Target, the dCTP deaminase/dUTP pyrophosphatase of Halohasta litchfieldiae: MFESGALVGQHISPIADTQLQPNGVDLTAAKIYKQIGTGRIGRDGKEIGDREEVEPVDGTFTLEPGAYIVQYGETVHIPEEHIGFIYPRSSLMRNSCMLHTAVWDAGYEGKGEGLLEVHHEIEIEQGARIAQIVFAEADHDGTYDGSYQGENVD

Starting minibinder, 69 residues: HREFASLDELLEWFRREFRETKARVGNTRVSDSDGEFVIRVAQKDYDAGEITQEQAQDNLLLHLKYLAR

Computed backbone of the complex, before any changes:
Amino acid sequence: MFESGALVGQHISPIADTQLQPNGVDLTAAKIYKQIGTGRIGRDGKEIGDREEVEPVDGTFTLEPGAYIVQYGETVHIPEEHIGFIYPRSSLMRNSCMLHTAVWDAGYEGKGEGLLEVHHEIEIEQGARIAQIVFAEADHDGTYDGSYQGENVD
Amino acid sequence: HREFASLDELLEWFRREFRETKARVGNTRVSDSDGEFVIRVAQKDYDAGEITQEQAQDNLLLHLKYLAR
Repeated sequence: MFESGALVGQHISPIADTQLQPNGVDLTAAKIYKQIGTGRIGRDGKEIGDREEVEPVDGTFTLEPGAYIVQYGETVHIPEEHIGFIYPRSSLMRNSCMLHTAVWDAGYEGKGEGLLEVHHEIEIEQGARIAQIVFAEADHDGTYDGSYQGENVD
Repeated sequence: HREFASLDELLEWFRREFRETKARVGNTRVSDSDGEFVIRVAQKDYDAGEITQEQAQDNLLLHLKYLAR
């Protein structure tokens, strides 16, 4: 069962009224990075390549075509018995962009990150809504025990 | 338009209101720990200078509004 936006919103902070949707909660673009170094995925570990923060100019990210990492502005806690999924807002897709993420496991807490594909130059204001997170009820064997627990929170 | 003398007063008020609203509307889909999560994030964001007390209050009121749906 997918949850209502009102329930999803109880596990996300901060939120604004415009972020509440019938079946999920919109997430905002807080920071954007471009990977500049080689990453490595090994059988026993992983290394994330170095990245450079894209600075907004007058509160706006102007992005040339390419791949970027977006850090969301909201802290999300995935409750027990749930997983999370992220989809781009349609306005992002209608402007030749796509947004991808992994499955969000039960017990994860943090300001998550997503892969932003830019296929035509776009302007994104810092804090603009770019994605929607939805929760599905799901059985799980244990809770999130990954490297990114508590990421990007201060 | 309620005014609080400090963030601590605001967050303690929210803790009480969250519990009372949950009970009043019979919401069994959230727990008291979900209210504590919201409080913890608001405190952390305030301490980091990312939100003002007024912004924290606005967000907490929205959480109560959504809790009552």

The site ran from target residue A6 to L20 and onto strands bearing T75, H77 and E109. The binder's second helix reached those strands, its third lay along the N-terminal stretch, and its loop residue R29 paired with target E3 and E137. All structures and outcomes here were model-based predictions, untested by experiment. Each step mutated the incumbent, the best binder design up to that point, and was compared with it.

## Step 1: positions 67 and 69

L to K at position 67 with R to I at position 69 had a strongly unfavorable predicted effect on binding. In helix 3, L67 had rested against target Q10, which lysine only grazed. The terminal isoleucine gave up arginine's faint contact with target L20. These small losses did not readily explain so large a decline, and the starting design remained the incumbent.

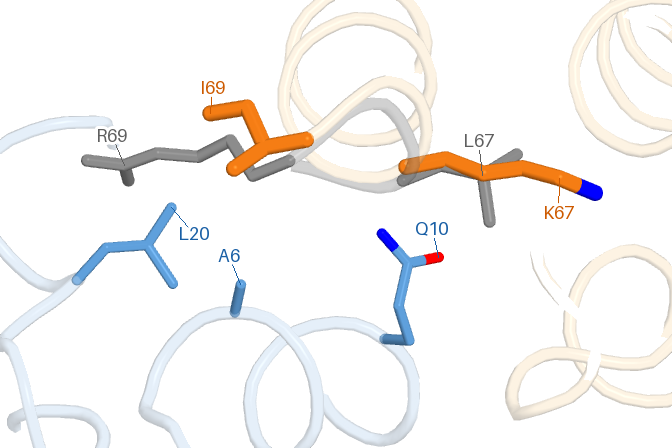
L to K at position 67 and R to I at position 69, old side chains gray and new orange, with target A6, Q10 and L20 in blue. The close-ups each come from a single predicted structure, whose polar contacts are dashed; some don't hold up in repeat predictions, and the text doesn't count them.

## Step 2: positions 44 and 63

K to S at position 44 with H to F at position 63 appeared detrimental to modelled binding and was discarded. In helix 2, serine traded lysine's packing against target V153 and D154 for a hydrogen bond to the D154 backbone. In helix 3, phenylalanine leaned on target Q10 but, lacking a polar group, lost histidine's hydrogen bond to the target's I12 backbone.

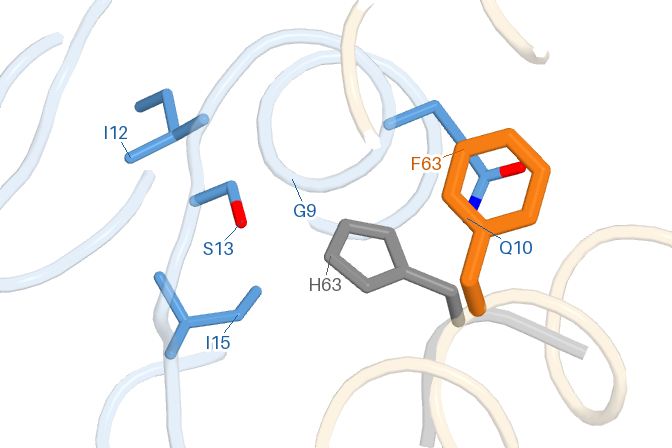
H to F at position 63, with target Q10, I12 and I15.

## Step 3: positions 37 and 59

For F to R at position 37 with N to L at position 59, predicted affinity fell sharply, and the binder could not be placed reliably. F37 in helix 2 had nestled among target H11, I12, T75, H77 and E109, while N59 in helix 3 had hydrogen-bonded to the target's I15 backbone. Losing either the ring or the polar group could have been responsible.

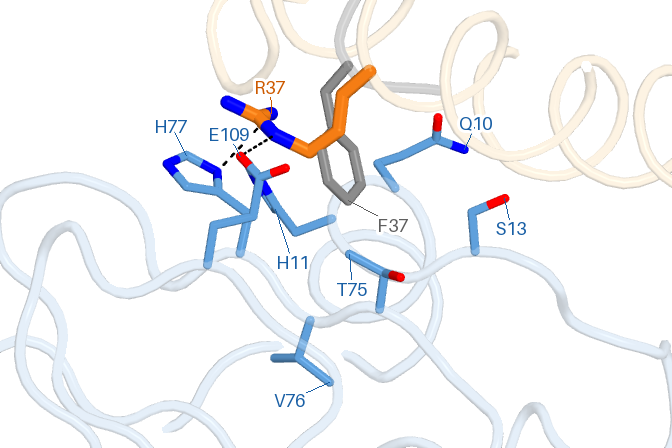
F to R at position 37, with target H11, T75, H77 and E109.

## Step 4: positions 40 and 44

R to I at position 40 and K to E at position 44, placed in the incumbent, shifted computed binding unfavorably. Isoleucine could not maintain the salt bridge from helix 2 to target E109, and glutamate scarcely reached target V153 and D154. Making this helix more negative probably suited its acidic neighbors poorly.

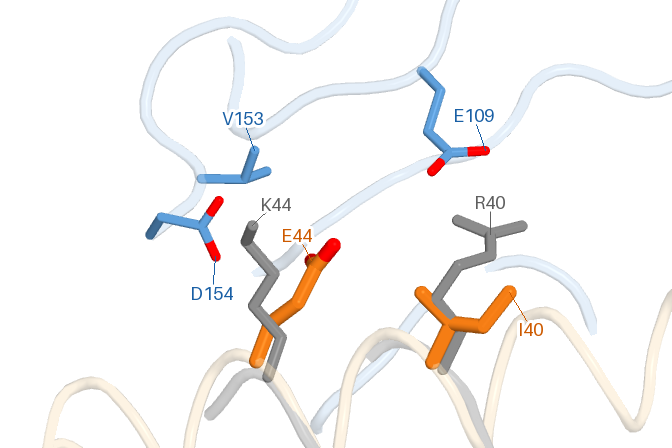
R to I at position 40 and K to E at position 44, with target E109, V153 and D154.

## Step 5: positions 38 and 62

The predicted effect of V to S at position 38 with L to M at position 62 was unfavorable. Position 38 in helix 2 stayed peripheral. In helix 3, methionine retained leucine's contact with target D17 but not A16. The hydrogen bonds from binder N59 and Y66 to target I15 and D17 also disappeared, suggesting that the helix sat less well.

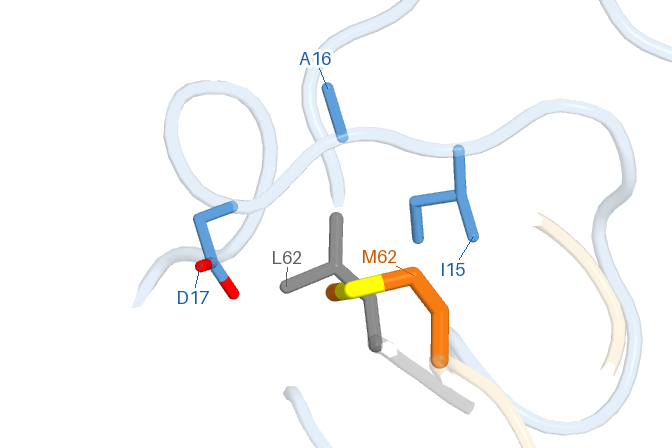
L to M at position 62, with target I15, A16 and D17.

## Step 6: positions 18 and 44

F to H at position 18 with K to R at position 44 appeared beneficial to predicted binding, and both entered the incumbent. Position 18 in helix 1 only brushed target Q10, before and after. Arginine kept contact with target V153 and added hydrogen bonds to its backbone and to target T75, despite the like charge of target K111 nearby. The guanidinium group was the likelier contributor, although neither mutation was tried alone.

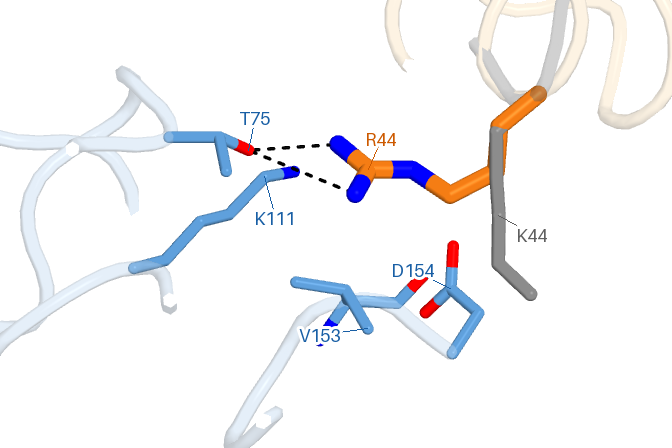
K to R at position 44, with target T75, K111 and V153.

## Step 7: position 37

With F to W at position 37, predicted affinity went down, so phenylalanine stayed. The indole gained contact with target S13 and a hydrogen bond to target E109, but lost target V76. Binder D34 also lost its hydrogen bond to target H11, and binder L67 its packing against target Q10. The larger ring may have unsettled the surrounding fit.

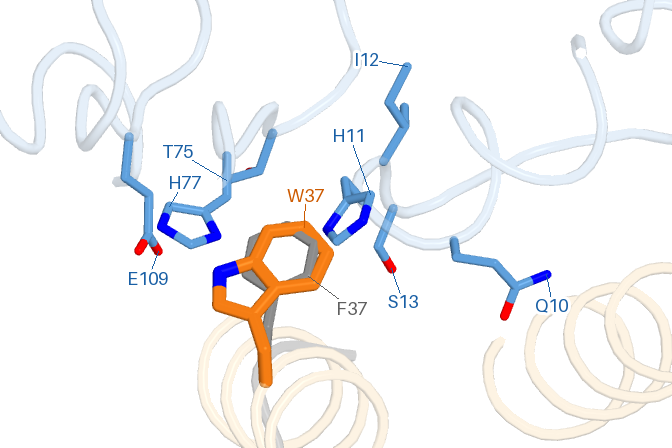
F to W at position 37, with target H11, S13 and E109.

## Step 8: positions 59 and 67

Introducing N to K at position 59 and L to V at position 67 shifted modelled binding far downward, leaving no dependable bound arrangement. In the incumbent, N59 lay against target P14 and hydrogen-bonded to target S13 and the I15 backbone. A long cation plausibly fitted that loop badly, though shortening binder L67 beside target Q10 may have contributed.

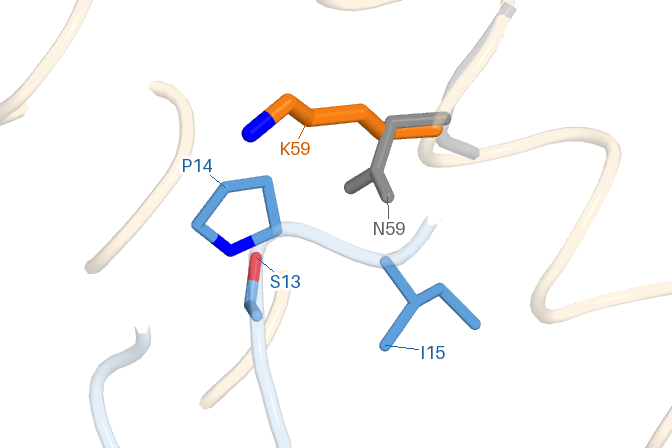
N to K at position 59, overlaid on the earlier design's pose, with target S13, P14 and I15.

## Step 9: positions 34 and 37

D to L at position 34 with F to I at position 37 was strongly unfavorable for predicted binding, and the complex's geometry became uncertain. Leucine could not reproduce the hydrogen bond from D34 in helix 2 to target H11. Branched isoleucine was probably also a poor substitute for the flat ring beside target H11 and H77.

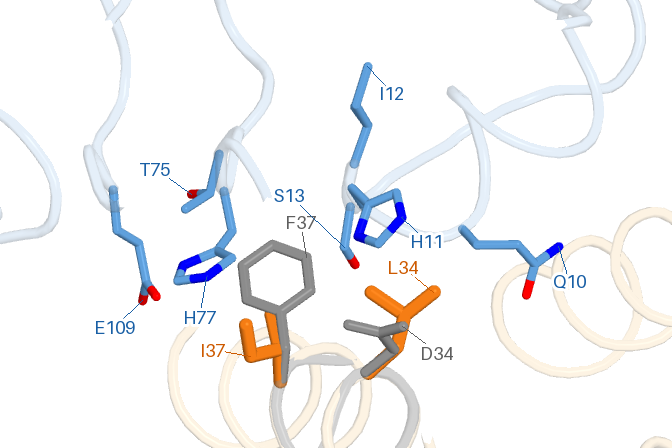
D to L at position 34 and F to I at position 37, overlaid on the earlier design's pose, with target H11, T75 and H77.

## Step 10: positions 30 and 44

V to T at position 30 with R to V at position 44 appeared harmful to computed binding. Threonine loosened the binder loop's contact with target Q10. Valine, short and nonpolar, surrendered arginine's hydrogen bonds to target T75 and V153, consistent with a need for reach and donor groups at position 44.

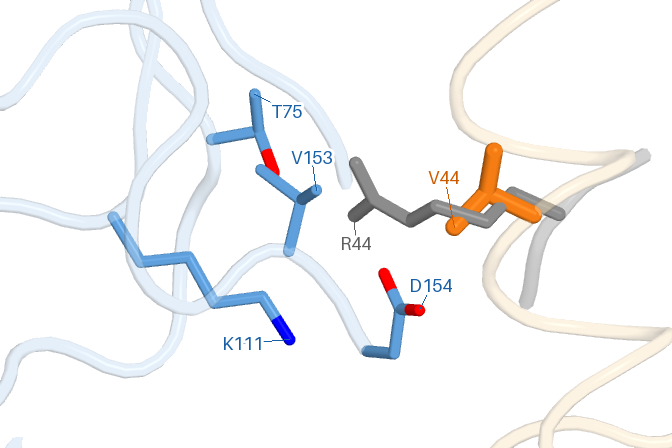
R to V at position 44, with target T75, V153 and D154.

## Step 11: positions 40 and 67

After R to F at position 40 and L to F at position 67, expected affinity dropped steeply. No trustworthy placement emerged, so the new contacts were unknown. The pair removed the charge that had engaged target E109 and added bulk where leucine had met target Q10, either of which might have hurt.

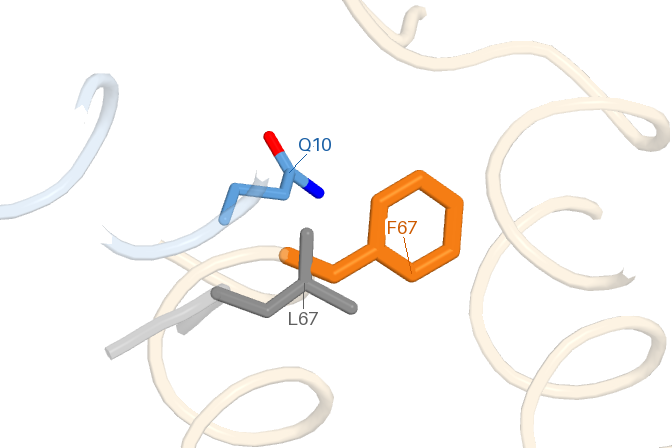
L to F at position 67, with target Q10.

## Step 12: positions 41 and 65

V to P at position 41 and K to R at position 65 greatly weakened the incumbent's predicted binding and were dropped. Arginine preserved the salt bridge from helix 3 to target D17, and proline still met target S13 and T75. However, binder F37 lost contact with target I12 and T75. Proline lacks the amide hydrogen needed within a helix and may have distorted helix 2 one turn from that ring.

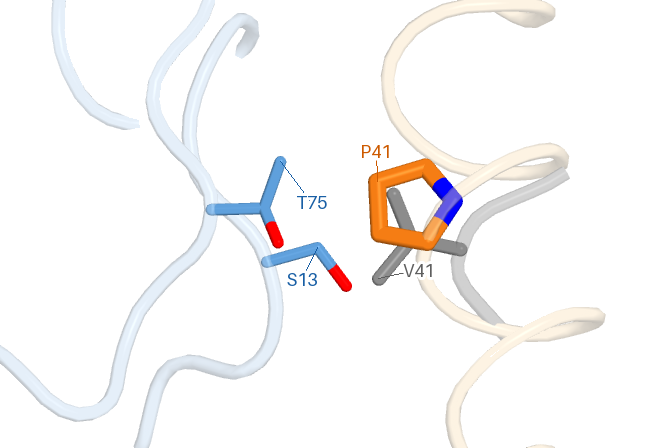
V to P at position 41, with target S13 and T75.

## Step 13: positions 34 and 41

For D to H at position 34 with V to I at position 41, computed affinity was far lower. Histidine still hydrogen-bonded to target H11, isoleucine still lay against target S13 and T75, and binder F37 merely exchanged target V76 for S13. The contacts did not account for the loss.

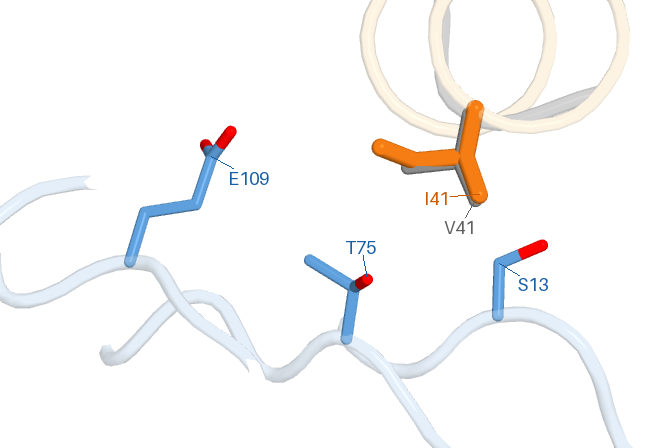
V to I at position 41, with target S13, T75 and E109.

## Step 14: positions 59 and 67

The modelled effect of N to Y at position 59 with L to E at position 67 was severely unfavorable, and the binding mode was left unresolved. Tyrosine may have been too large for asparagine's place at the target's S13 to I15 loop, but its effect could not be separated from that of the new charge at position 67.

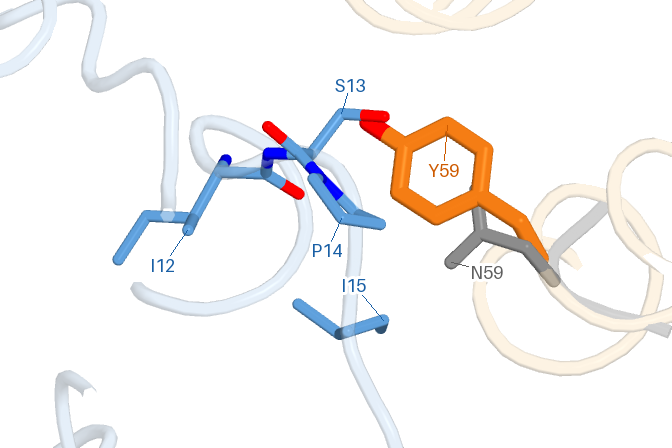
N to Y at position 59, overlaid on the earlier design's pose, with target S13, P14 and I15.

## Step 15: positions 59 and 66

N to D at position 59 with Y to L at position 66 appeared beneficial to computed binding, and both were carried forward. Aspartate, close to asparagine in shape, kept the hydrogen bonds to target S13 and the I15 backbone. Leucine gave up tyrosine's hydrogen bond to target D17 but settled against target A6, G9 and L20, and binder L62 now reached L20 too. A charged acceptor, closer nonpolar packing or both could explain the gain, which came despite binder L67 losing its contact with target Q10.

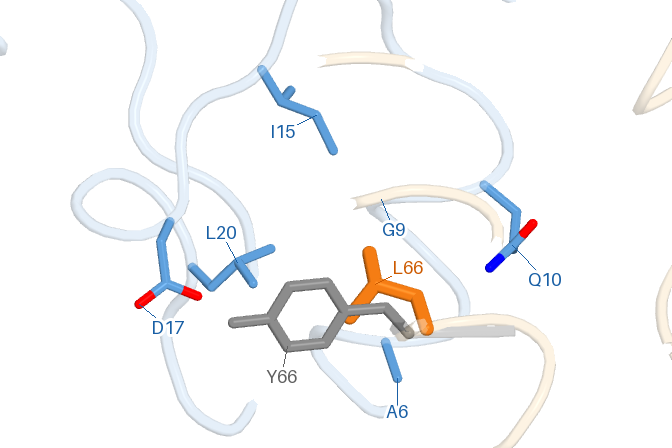
Y to L at position 66, with target A6, G9, D17 and L20.

## Step 16: position 37

With F to L at position 37, predicted affinity fell far below the new incumbent's. Leucine still touched target H11 and E109 but no longer I12, T75 or H77. As a lone mutation, it suggested that hydrophobicity was insufficient here without the breadth of the ring.

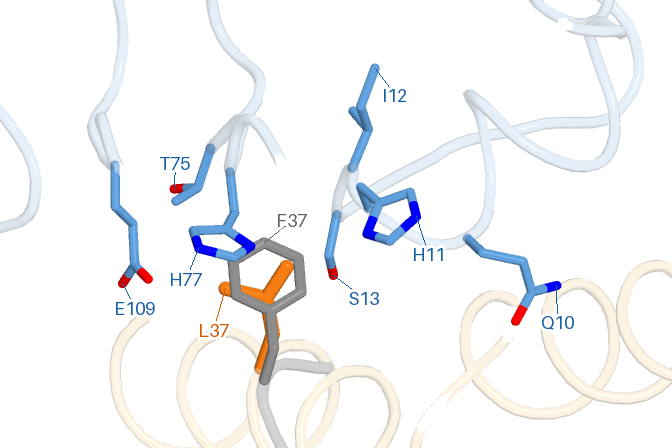
F to L at position 37, with target H11, I12, T75 and H77.

## Step 17: position 45

D to G at position 45 left predicted binding about where it was and was not adopted. This helix 2 aspartate had only skimmed target S13, P14 and K111, and glycine made no lasting contact, so there was apparently little to lose.

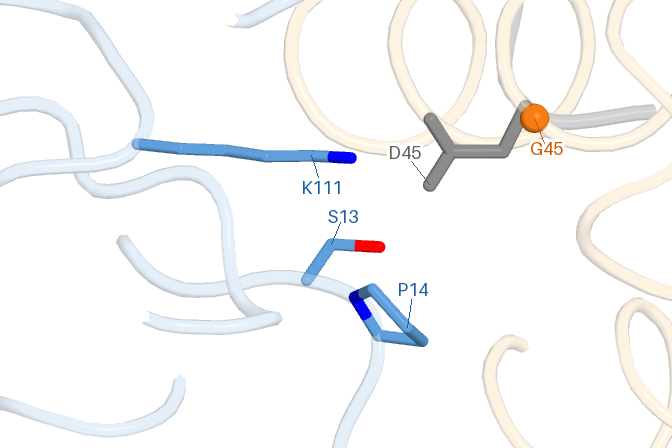
D to G at position 45, with target S13, P14 and K111.

## Step 18: position 63

H to K at position 63 had a favorable predicted effect and joined the incumbent. Lysine retained the hydrogen bonds to the target's G9 and I12 backbone. It lost contact with target I15, but lay against G9 and added a hydrogen bond to target S13. A flexible chain ending in an ammonium group probably served this cluster of oxygen acceptors better than a rigid ring.

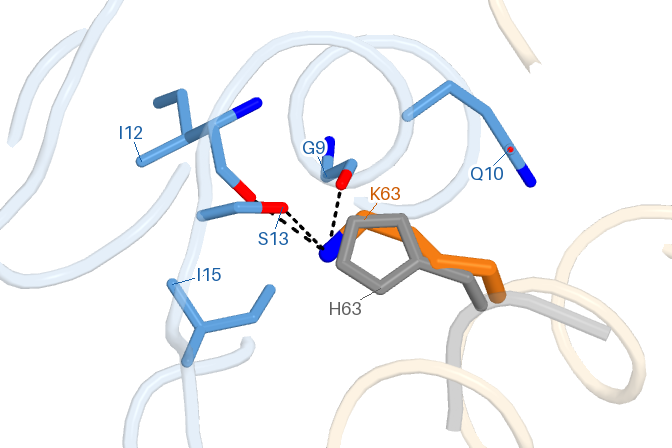
H to K at position 63, with target G9, I12 and S13.

## Step 19: positions 37 and 38

F to W at position 37 with V to P at position 38 appeared detrimental to modelled binding, and neither was kept. Tryptophan again hydrogen-bonded to target E109 and lost target V76, while proline remained marginal to the interface. Binder R29 and K63 lost their packing against target L7 and G9, respectively. The result echoed tryptophan alone and left proline's share uncertain.

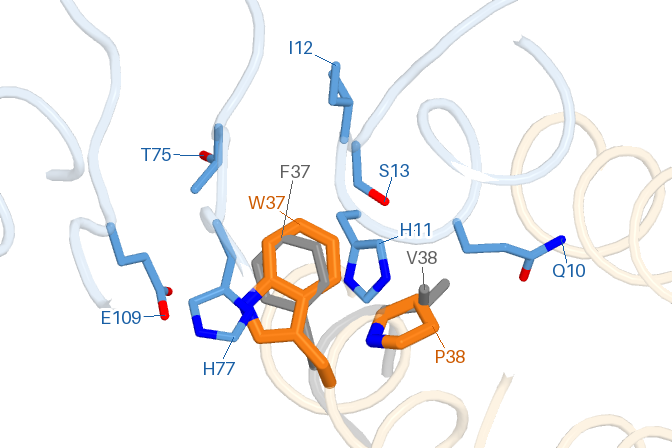
F to W at position 37 and V to P at position 38, with target S13, T75 and E109.

## The resulting design

The best design overall emerged from step 18: HREFASLDELLEWFRREHRETKARVGNTRVSDSDGEFVIRVAQRDYDAGEITQEQAQDDLLLKLKLLAR

It carried F to H at position 18, K to R at position 44, N to D at position 59, H to K at position 63 and Y to L at position 66. Its predicted binding was far better than the starting design's, and its interface was modelled with confidence.

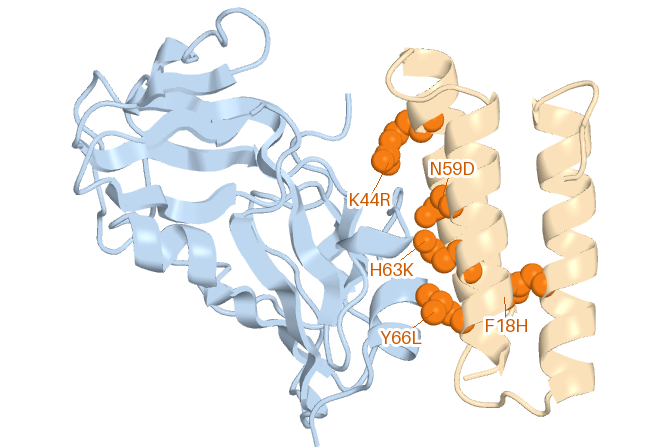
The final complex, target pale blue and binder pale orange, with side chains that differed from the start as orange spheres.

On binder helix 2, the predictions favored phenylalanine at position 37, spanning target H11, I12 and the adjoining strands, with valine beside it at 41. They also favored long cationic side chains: arginine at 40 for target E109, and at 44 for target T75 and V153. On helix 3, they favored a short hydrogen-bond acceptor at 59 and a flexible donor at 63, both engaging exposed target backbone, with leucines at 62 and 66 against target L20. Salt bridges from binder R29 to target E3 and E137, binder E50 to target K111 and binder K65 to target D17 completed the interface, though those charges were never removed.

The predictions most directly disfavored replacing the ring at 37 with leucine or tryptophan. Evidence from paired mutations also argued against bulky or nonpolar residues at 59, loss of positive charge at 40 or 44, substitutions for L67, and proline within helix 2.